# Designing a minibinder for archaeal ribonuclease P protein component 2

The target is protein component 2 of archaeal ribonuclease P, the enzyme that trims precursor tRNAs. Its binding site combines helices and strands, with a hydrophobic patch bordered by polar and charged groups.

Target sequence: MKDKPLPKSLREKKRYIAFQAYGQGIDQKAIGKAIYTSAGRLLGRLEMAKAGISIITFDEKTKKGILRVSTKYADHAKASLLFIQSIDDQETIVHSLVSSGMLKKAKAVLV

The starting binder, 64 residues long, meets this site with helices 1 and 3: MSERERLVEEYVELAEFLEELGADPEDLAELVRAVDEAESVEDMARRRIPSLERIADGLDRLRQ

This is the structural model for those sequences.
Amino acid sequence: MKDKPLPKSLREKKRYIAFQAYGQGIDQKAIGKAIYTSAGRLLGRLEMAKAGISIITFDEKTKKGILRVSTKYADHAKASLLFIQSIDDQETIVHSLVSSGMLKKAKAVLV
Amino acid sequence: MSERERLVEEYVELAEFLEELGADPEDLAELVRAVDEAESVEDMARRRIPSLERIADGLDRLRQ
Repeated sequence: MKDKPLPKSLREKKRYIAFQAYGQGIDQKAIGKAIYTSAGRLLGRLEMAKAGISIITFDEKTKKGILRVSTKYADHAKASLLFIQSIDDQETIVHSLVSSGMLKKAKAVLV
Repeated sequence: MSERERLVEEYVELAEFLEELGADPEDLAELVRAVDEAESVEDMARRRIPSLERIADGLDRLRQ
């Protein structure tokens, strides 16, 4: 079944947050698990389901990536990054670089 | 403006956000002090900030 897409004004709005990690040996699976775990601690189960956090991409060389989240929870997602203090027992900082409703704008900082 | 200074500002913004959520002011002050005392981003990463864990635990309790 193929329904017409809803008008943009009626669709749930998303934010794309570009982020940077500092640490050794971080892969996409590890950073994704760390982000989901931290966001879960901050939001709890019900709100986490509403936030809909998704890792769009992560460059393991530059340690920059993009996550997508419901606009209502963008500040919670950004906060959850700073709660990460280690990944695989390696000291880590993760923080946001830019937040945008447009994926292309968020991707622009991943150079 | 240095990368360290920008990151310190992000932690200050985080502390303000966490205060709105009901986090303990002493833990927030400790968080800000710890990151402000770091000499570099690398130094920040080497630090383990115990107040962040207490803040996370405290916020979890407030939601219940």

All structures and outcomes here are model predictions, untested by experiment. Each candidate is made from, and compared with, the best design so far, called the baseline. Substitutions are always in the binder.

## 1. F17→L/L52→V

Say we engineer F17→L/L52→V into the binder. Is the prediction a gain, a loss or no real change?

Result: A large predicted loss. In helix 1, F17 lies against target D75, H76 and A79, whereas leucine reaches only H76. In helix 3, V52 still meets target F83 and Q85, so losing the broad ring is the likelier cause.

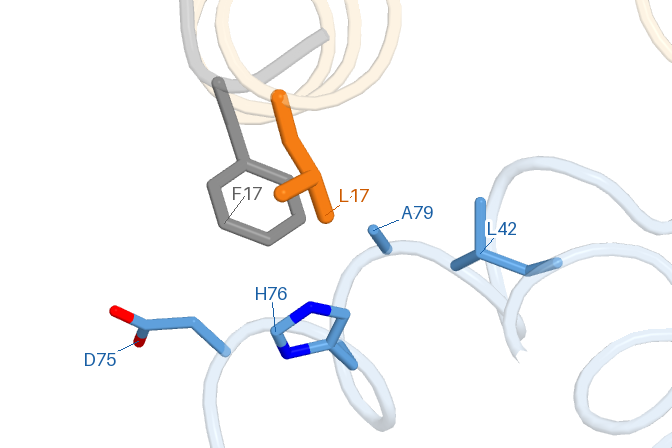
F17→L beside target D75, H76 and A79, with the old side chain gray, the new one orange and target residues blue. The close-ups each come from a single predicted structure, whose polar contacts are dashed; some don't hold up in repeat predictions, and the text doesn't count them.

## 2. L14→I/R48→M

Is L14→I/R48→M expected to bind better or worse than the baseline?

Result: Much worse, by prediction. L14 in helix 1 spans target A79, L82 and F83; isoleucine, branching nearer the backbone, keeps only A79. That probably outweighs the packing M48 adds from helix 3 against target L82 and I93.

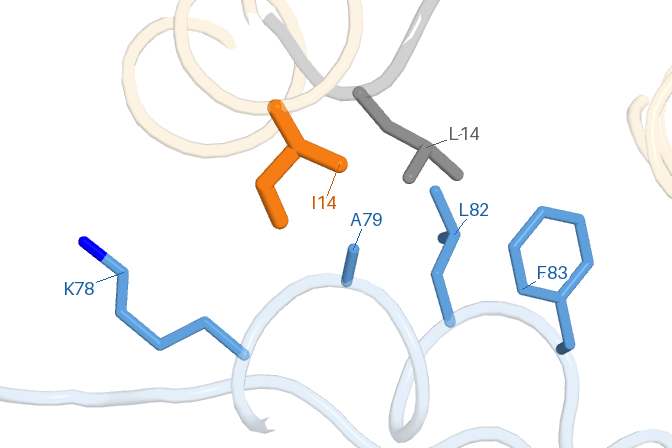
L14→I near target A79, L82 and F83.

## 3. I55→M/R63→Y

What is the likely effect of I55→M/R63→Y?

Result: A predicted loss. In helix 3, M55 gives up isoleucine's contact with target F83. R63 hydrogen-bonds to the backbone of target R41, L42 and L43; tyrosine packs nearby but keeps only the L42 bond. Either change could be responsible.

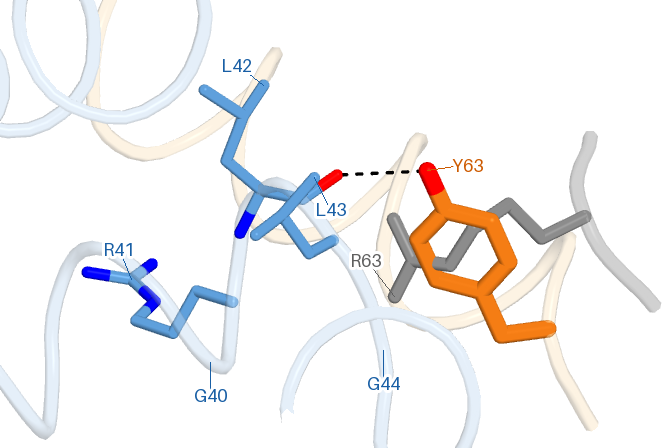
R63→Y along target R41 through G44.

## 4. E10→I/I49→K

How does E10→I/I49→K change modelled binding?

Result: It boosts predicted binding, making this the new baseline. I10 trades a hydrogen bond to target H95 for packing on L82. K49 forms a salt bridge with target E91, replacing a backbone bond to Q85. Binder R48 also begins hydrogen-bonding to the backbone of target L82, I84 and T92. Any of these could contribute.

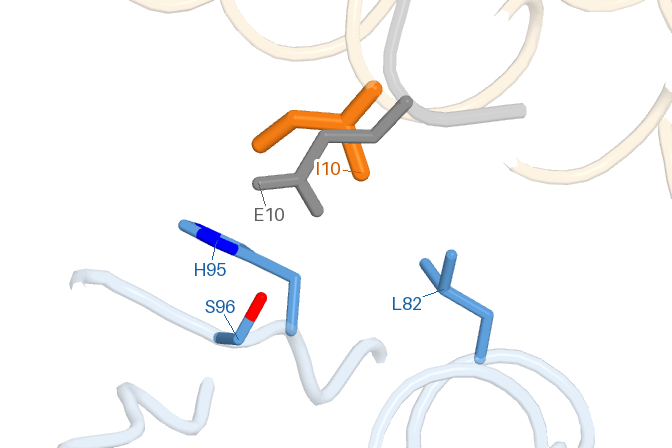
E10→I near target L82 and H95.

## 5. E3→K/F17→H

What does E3→K/F17→H do to predicted affinity?

Result: It lowers it sharply. Early in helix 1, K3 loses glutamate's hydrogen bond and packing with target Y22. The smaller, more polar H17 meets only target D75. As in candidate 1, reduced coverage at position 17 accompanies a large loss.

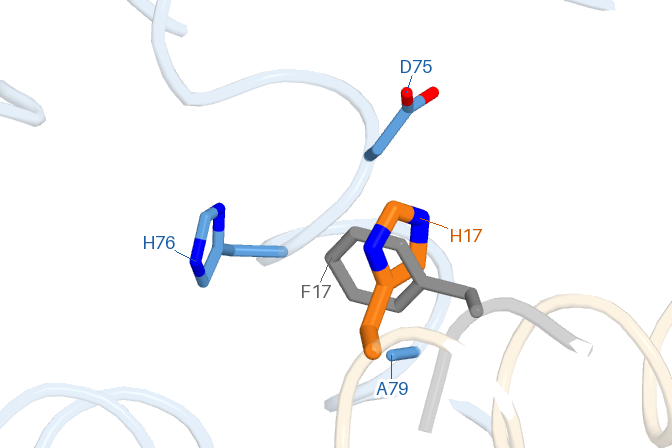
F17→H beside target D75, H76 and A79.

## 6. L21→Q/R48→L

Suppose we introduce L21→Q/R48→L. Gain, loss or little change?

Result: A predicted loss. Q21 in helix 1 hydrogen-bonds to target H76, which leucine only grazed. Leucine's side chain at 48, however, cannot donate hydrogen bonds, and arginine's links to the target backbone vanish, plausibly the greater cost.

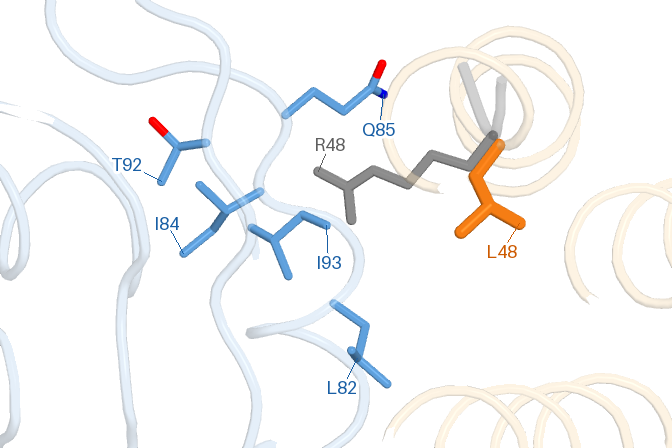
R48→L near target L82, I84 and T92.

## 7. R48→K/L52→Y

Would R48→K/L52→Y bind better or worse?

Result: Worse, the model predicts. K48 keeps the charge but finds no lasting contact, and binder K49 loses its salt bridge to target E91. Y52 meets target F83 and Q85 just as leucine does, adding bulk without new partners.

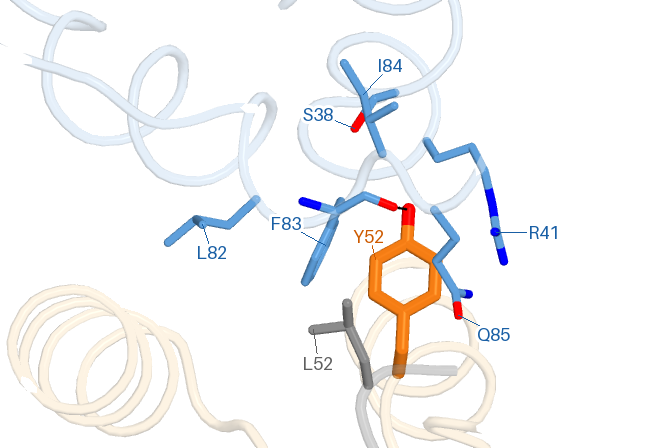
L52→Y beside target F83 and Q85.

## 8. R48→K/K49→A

What should we expect from R48→K/K49→A?

Result: A likely loss. Here K48 bonds to the backbone of target I84 and T92 but misses L82, perhaps because an amine spans less than arginine's guanidinium group. A49 exchanges the salt bridge with target E91 for a backbone bond to Q85.

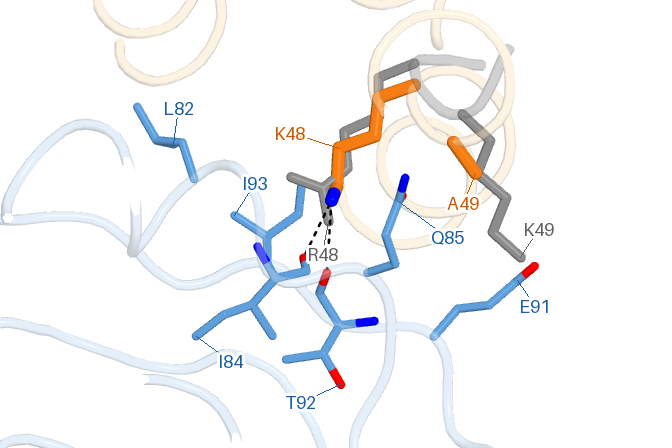
R48→K/K49→A near target L82, I84, Q85, E91 and T92.

## 9. M44→I/E53→A

How does M44→I/E53→A affect binding?

Result: It leaves predicted binding about as it is, and the baseline stays. In helix 3, I44 packs against target I93 as methionine does. A53 drops a salt bridge to target R41 and a hydrogen bond to Q85, suggesting these are dispensable.

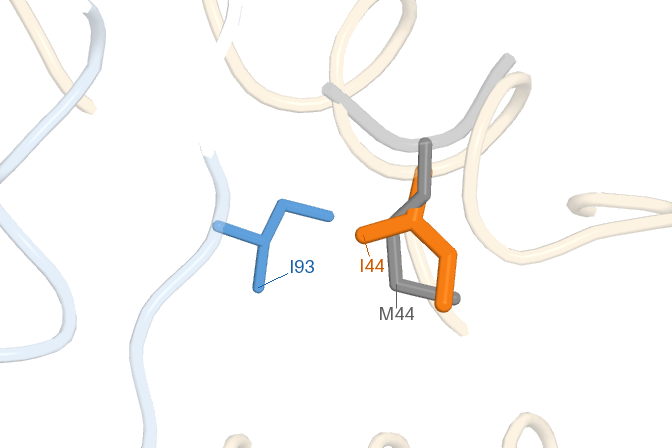
M44→I beside target I93.

## 10. L52→V/D57→Q

What does L52→V/D57→Q do to affinity?

Result: Predicted affinity is essentially unchanged, so neither substitution is kept. V52 holds target F83 and Q85 and adds L82, supporting F17→L as the problem in candidate 1. Q57 loses the salt bridge to target R41, but binder D60, a turn along helix 3, takes it over and may compensate.

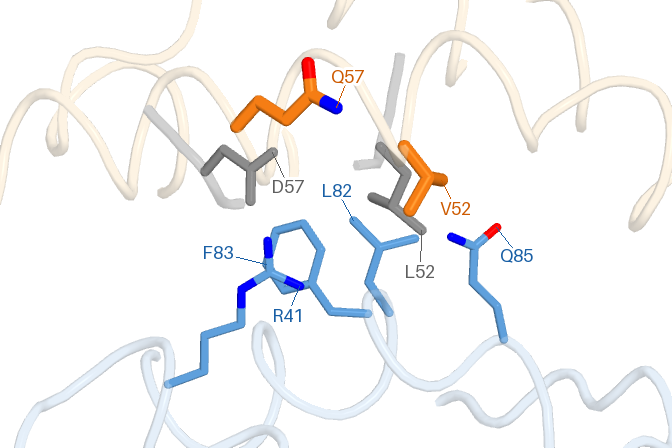
L52→V/D57→Q near target R41, L82, F83 and Q85.

## 11. V41→I/E53→V

Say we build in V41→I/E53→V. Gain, loss or no real change?

Result: A predicted gain, and both substitutions carry forward. In helix 3, I41 keeps valine's contact with target Y22, and its extra carbon may improve the fit. V53 sheds glutamate's polar contacts, while binder D60 pairs with target R41. The contacts do not single out a cause.

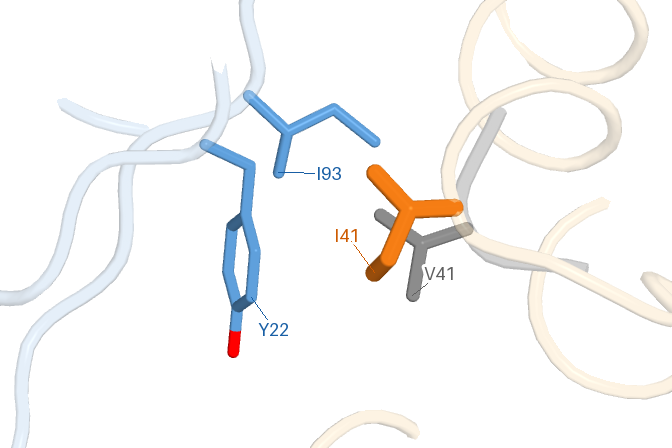
V41→I near target Y22 and I93.

## 12. E3→D/L21→Q

Does E3→D/L21→Q bind better or worse than the baseline?

Result: Worse, by prediction. The shorter D3 loses the hydrogen bond to target Y22 and only brushes it. Q21 again bonds to target H76 in a losing candidate, perhaps because that bond poorly repays the cost of shedding water.

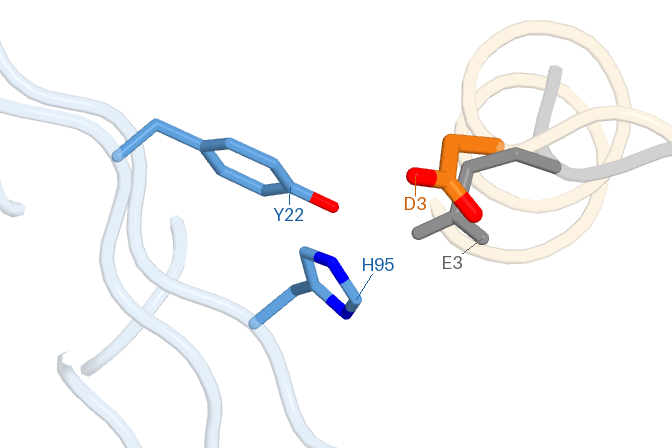
E3→D near target Y22 and H95.

## 13. E3→D/I10→S

What is the likely effect of E3→D/I10→S?

Result: A predicted gain, giving a new baseline. The hydroxyl-bearing S10 restores a hydrogen bond to target H95. D3 now packs against target Y22, and binder L7 adds Y22 and I93. Smaller side chains may let helix 1 settle closer. Candidate 12 shows that E3→D does not guarantee a gain.

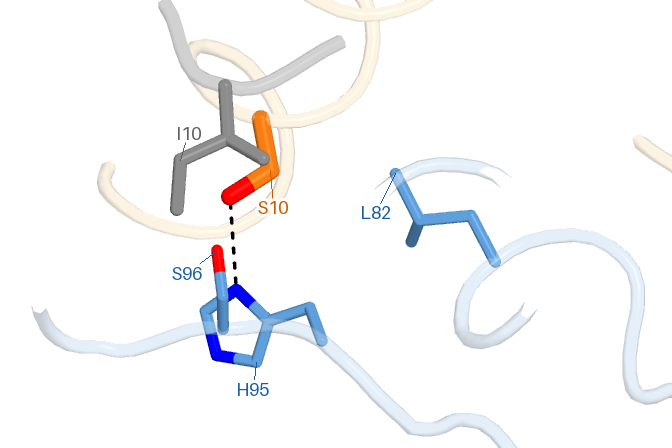
I10→S near target L82 and H95.

## 14. D3→E/R48→K

How does D3→E/R48→K change binding?

Result: It erodes predicted binding. E3 hydrogen-bonds to target Y22 and H95, but binder S10 loses H95 and L7 loses Y22. K48 again misses the backbone of target L82, which suggests that charge alone cannot replace arginine.

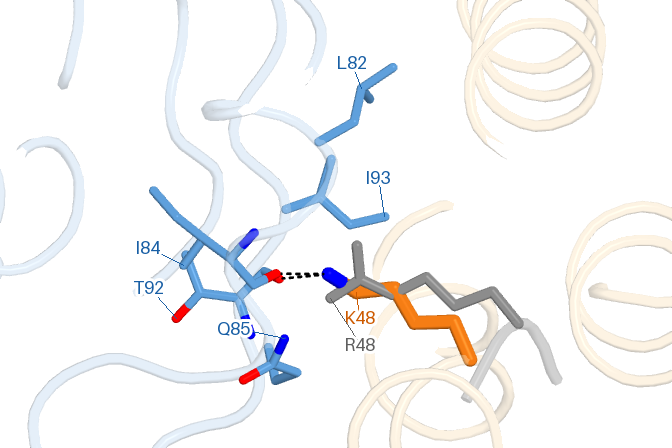
R48→K near target L82, I84, T92 and I93.

## 15. D3→E/D60→S

What does D3→E/D60→S do to predicted affinity?

Result: It lowers it. E3 still rests on target Y22, but the uncharged S60 loses both packing and salt bridge with target R41, the more visible cost. Binder L59 also leaves target F83.

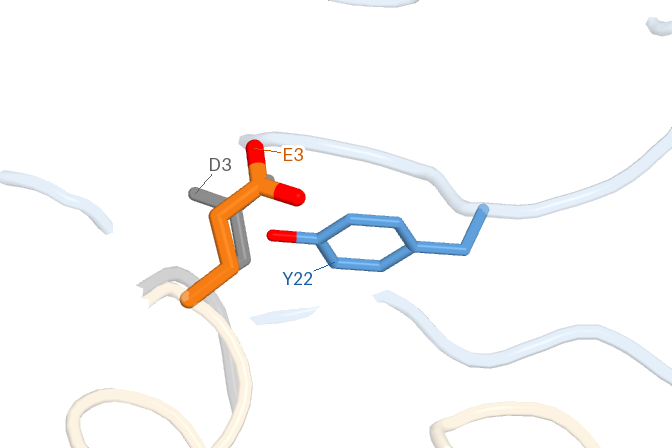
D3→E beside target Y22.

## 16. R48→L/A56→V

Suppose we make R48→L/A56→V. Gain, loss or little change?

Result: A large predicted loss. L48 again forfeits the bonds to the target backbone, along with packing on I93. In helix 3, V56 keeps target F83 and adds R41, but its bulk may crowd the interface, as binder L59 loses F83.

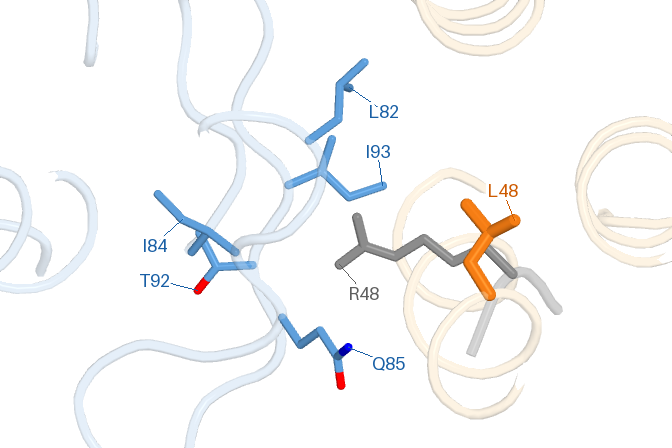
R48→L near target L82, I84, T92 and I93.

## 17. E13→R/E42→K

Would E13→R/E42→K bind better or worse?

Result: Worse, the model predicts, though direct contacts explain little. E13 in helix 1 only skims target K78, and neither R13 nor K42, in helix 3, holds the target. Reversing both charges may be unfavorable against this lysine-rich protein.

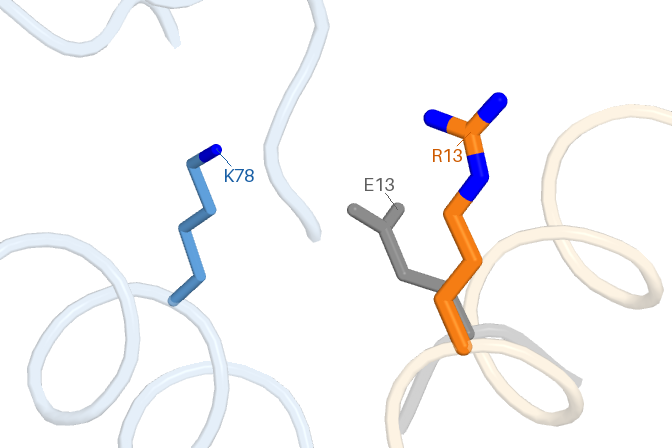
E13→R near target K78.

## 18. A45→L/R63→E

What should we expect from A45→L/R63→E?

Result: A large predicted loss. In helix 3, L45 adds target T92 to alanine's E91 and I93, but may act as a wedge: binder R48 loses target I93, and L52 loses Q85. E63 cannot donate arginine's hydrogen bond to the backbone of target R41.

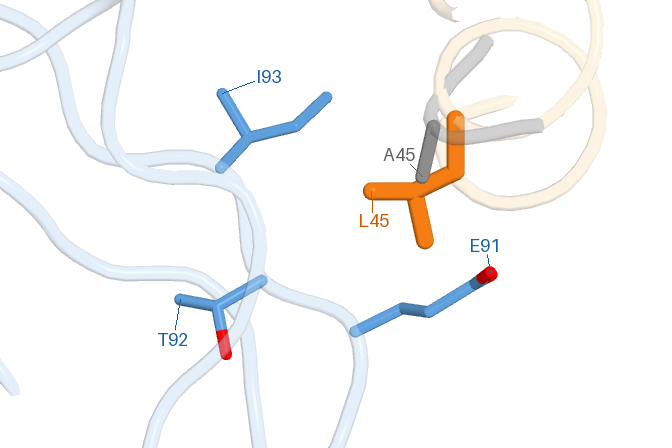
A45→L beside target E91, T92 and I93.

## 19. L59→K/R63→E

How does L59→K/R63→E affect binding?

Result: It weakens predicted binding. K59 abandons leucine's hydrophobic contact with target F83 for L42, and E63 again loses the backbone bond. The milder drop than in candidate 18 hints that A45→L carries its own cost.

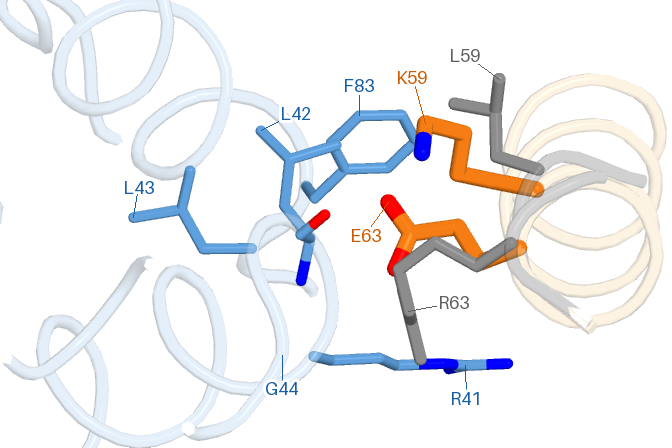
L59→K/R63→E near target R41, L42, L43 and F83.

## The final design

Candidate 13 is the best overall, predicted to bind far better than the start, with a confidently modelled interface. Its net substitutions are E3→D/E10→S/V41→I/I49→K/E53→V.

Final sequence: MSDRERLVESYVELAEFLEELGADPEDLAELVRAVDEAESIEDMARRRKPSLVRIADGLDRLRQ

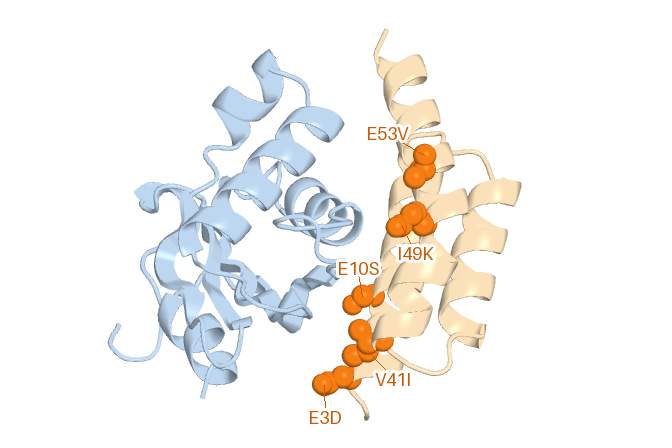
The final complex, with the target pale blue, the binder pale orange and side chains that differ from the start as orange spheres.

## What this target wants

Because substitutions come in pairs, preferences at single positions are inferences. The predictions favor well-fitted hydrophobic coverage: binder F17 across target D75, H76 and A79; L14 and Y11 at target L82; and L18, L52, I55, A56 and L59 around target F83. Binder L7, I41, M44 and A45 cover target Y22 and I93. Position 44 appears to tolerate isoleucine, and 52 valine.

Among polar contacts, they favor arginine at binder 48 for the backbone of target L82, I84 and T92, and at 63 for that of R41. Binder K49 complements target E91, while D57 and D60 complement target R41. The short D3 and S10 together suit target Y22 and H95, and position 53 needs no acid.

The predictions argue against shrinking binder F17, putting isoleucine at 14, replacing R48 or R63, enlarging A45 or A56, and introducing glutamine at 21 or positive charge at 3, 13, 42 and 59.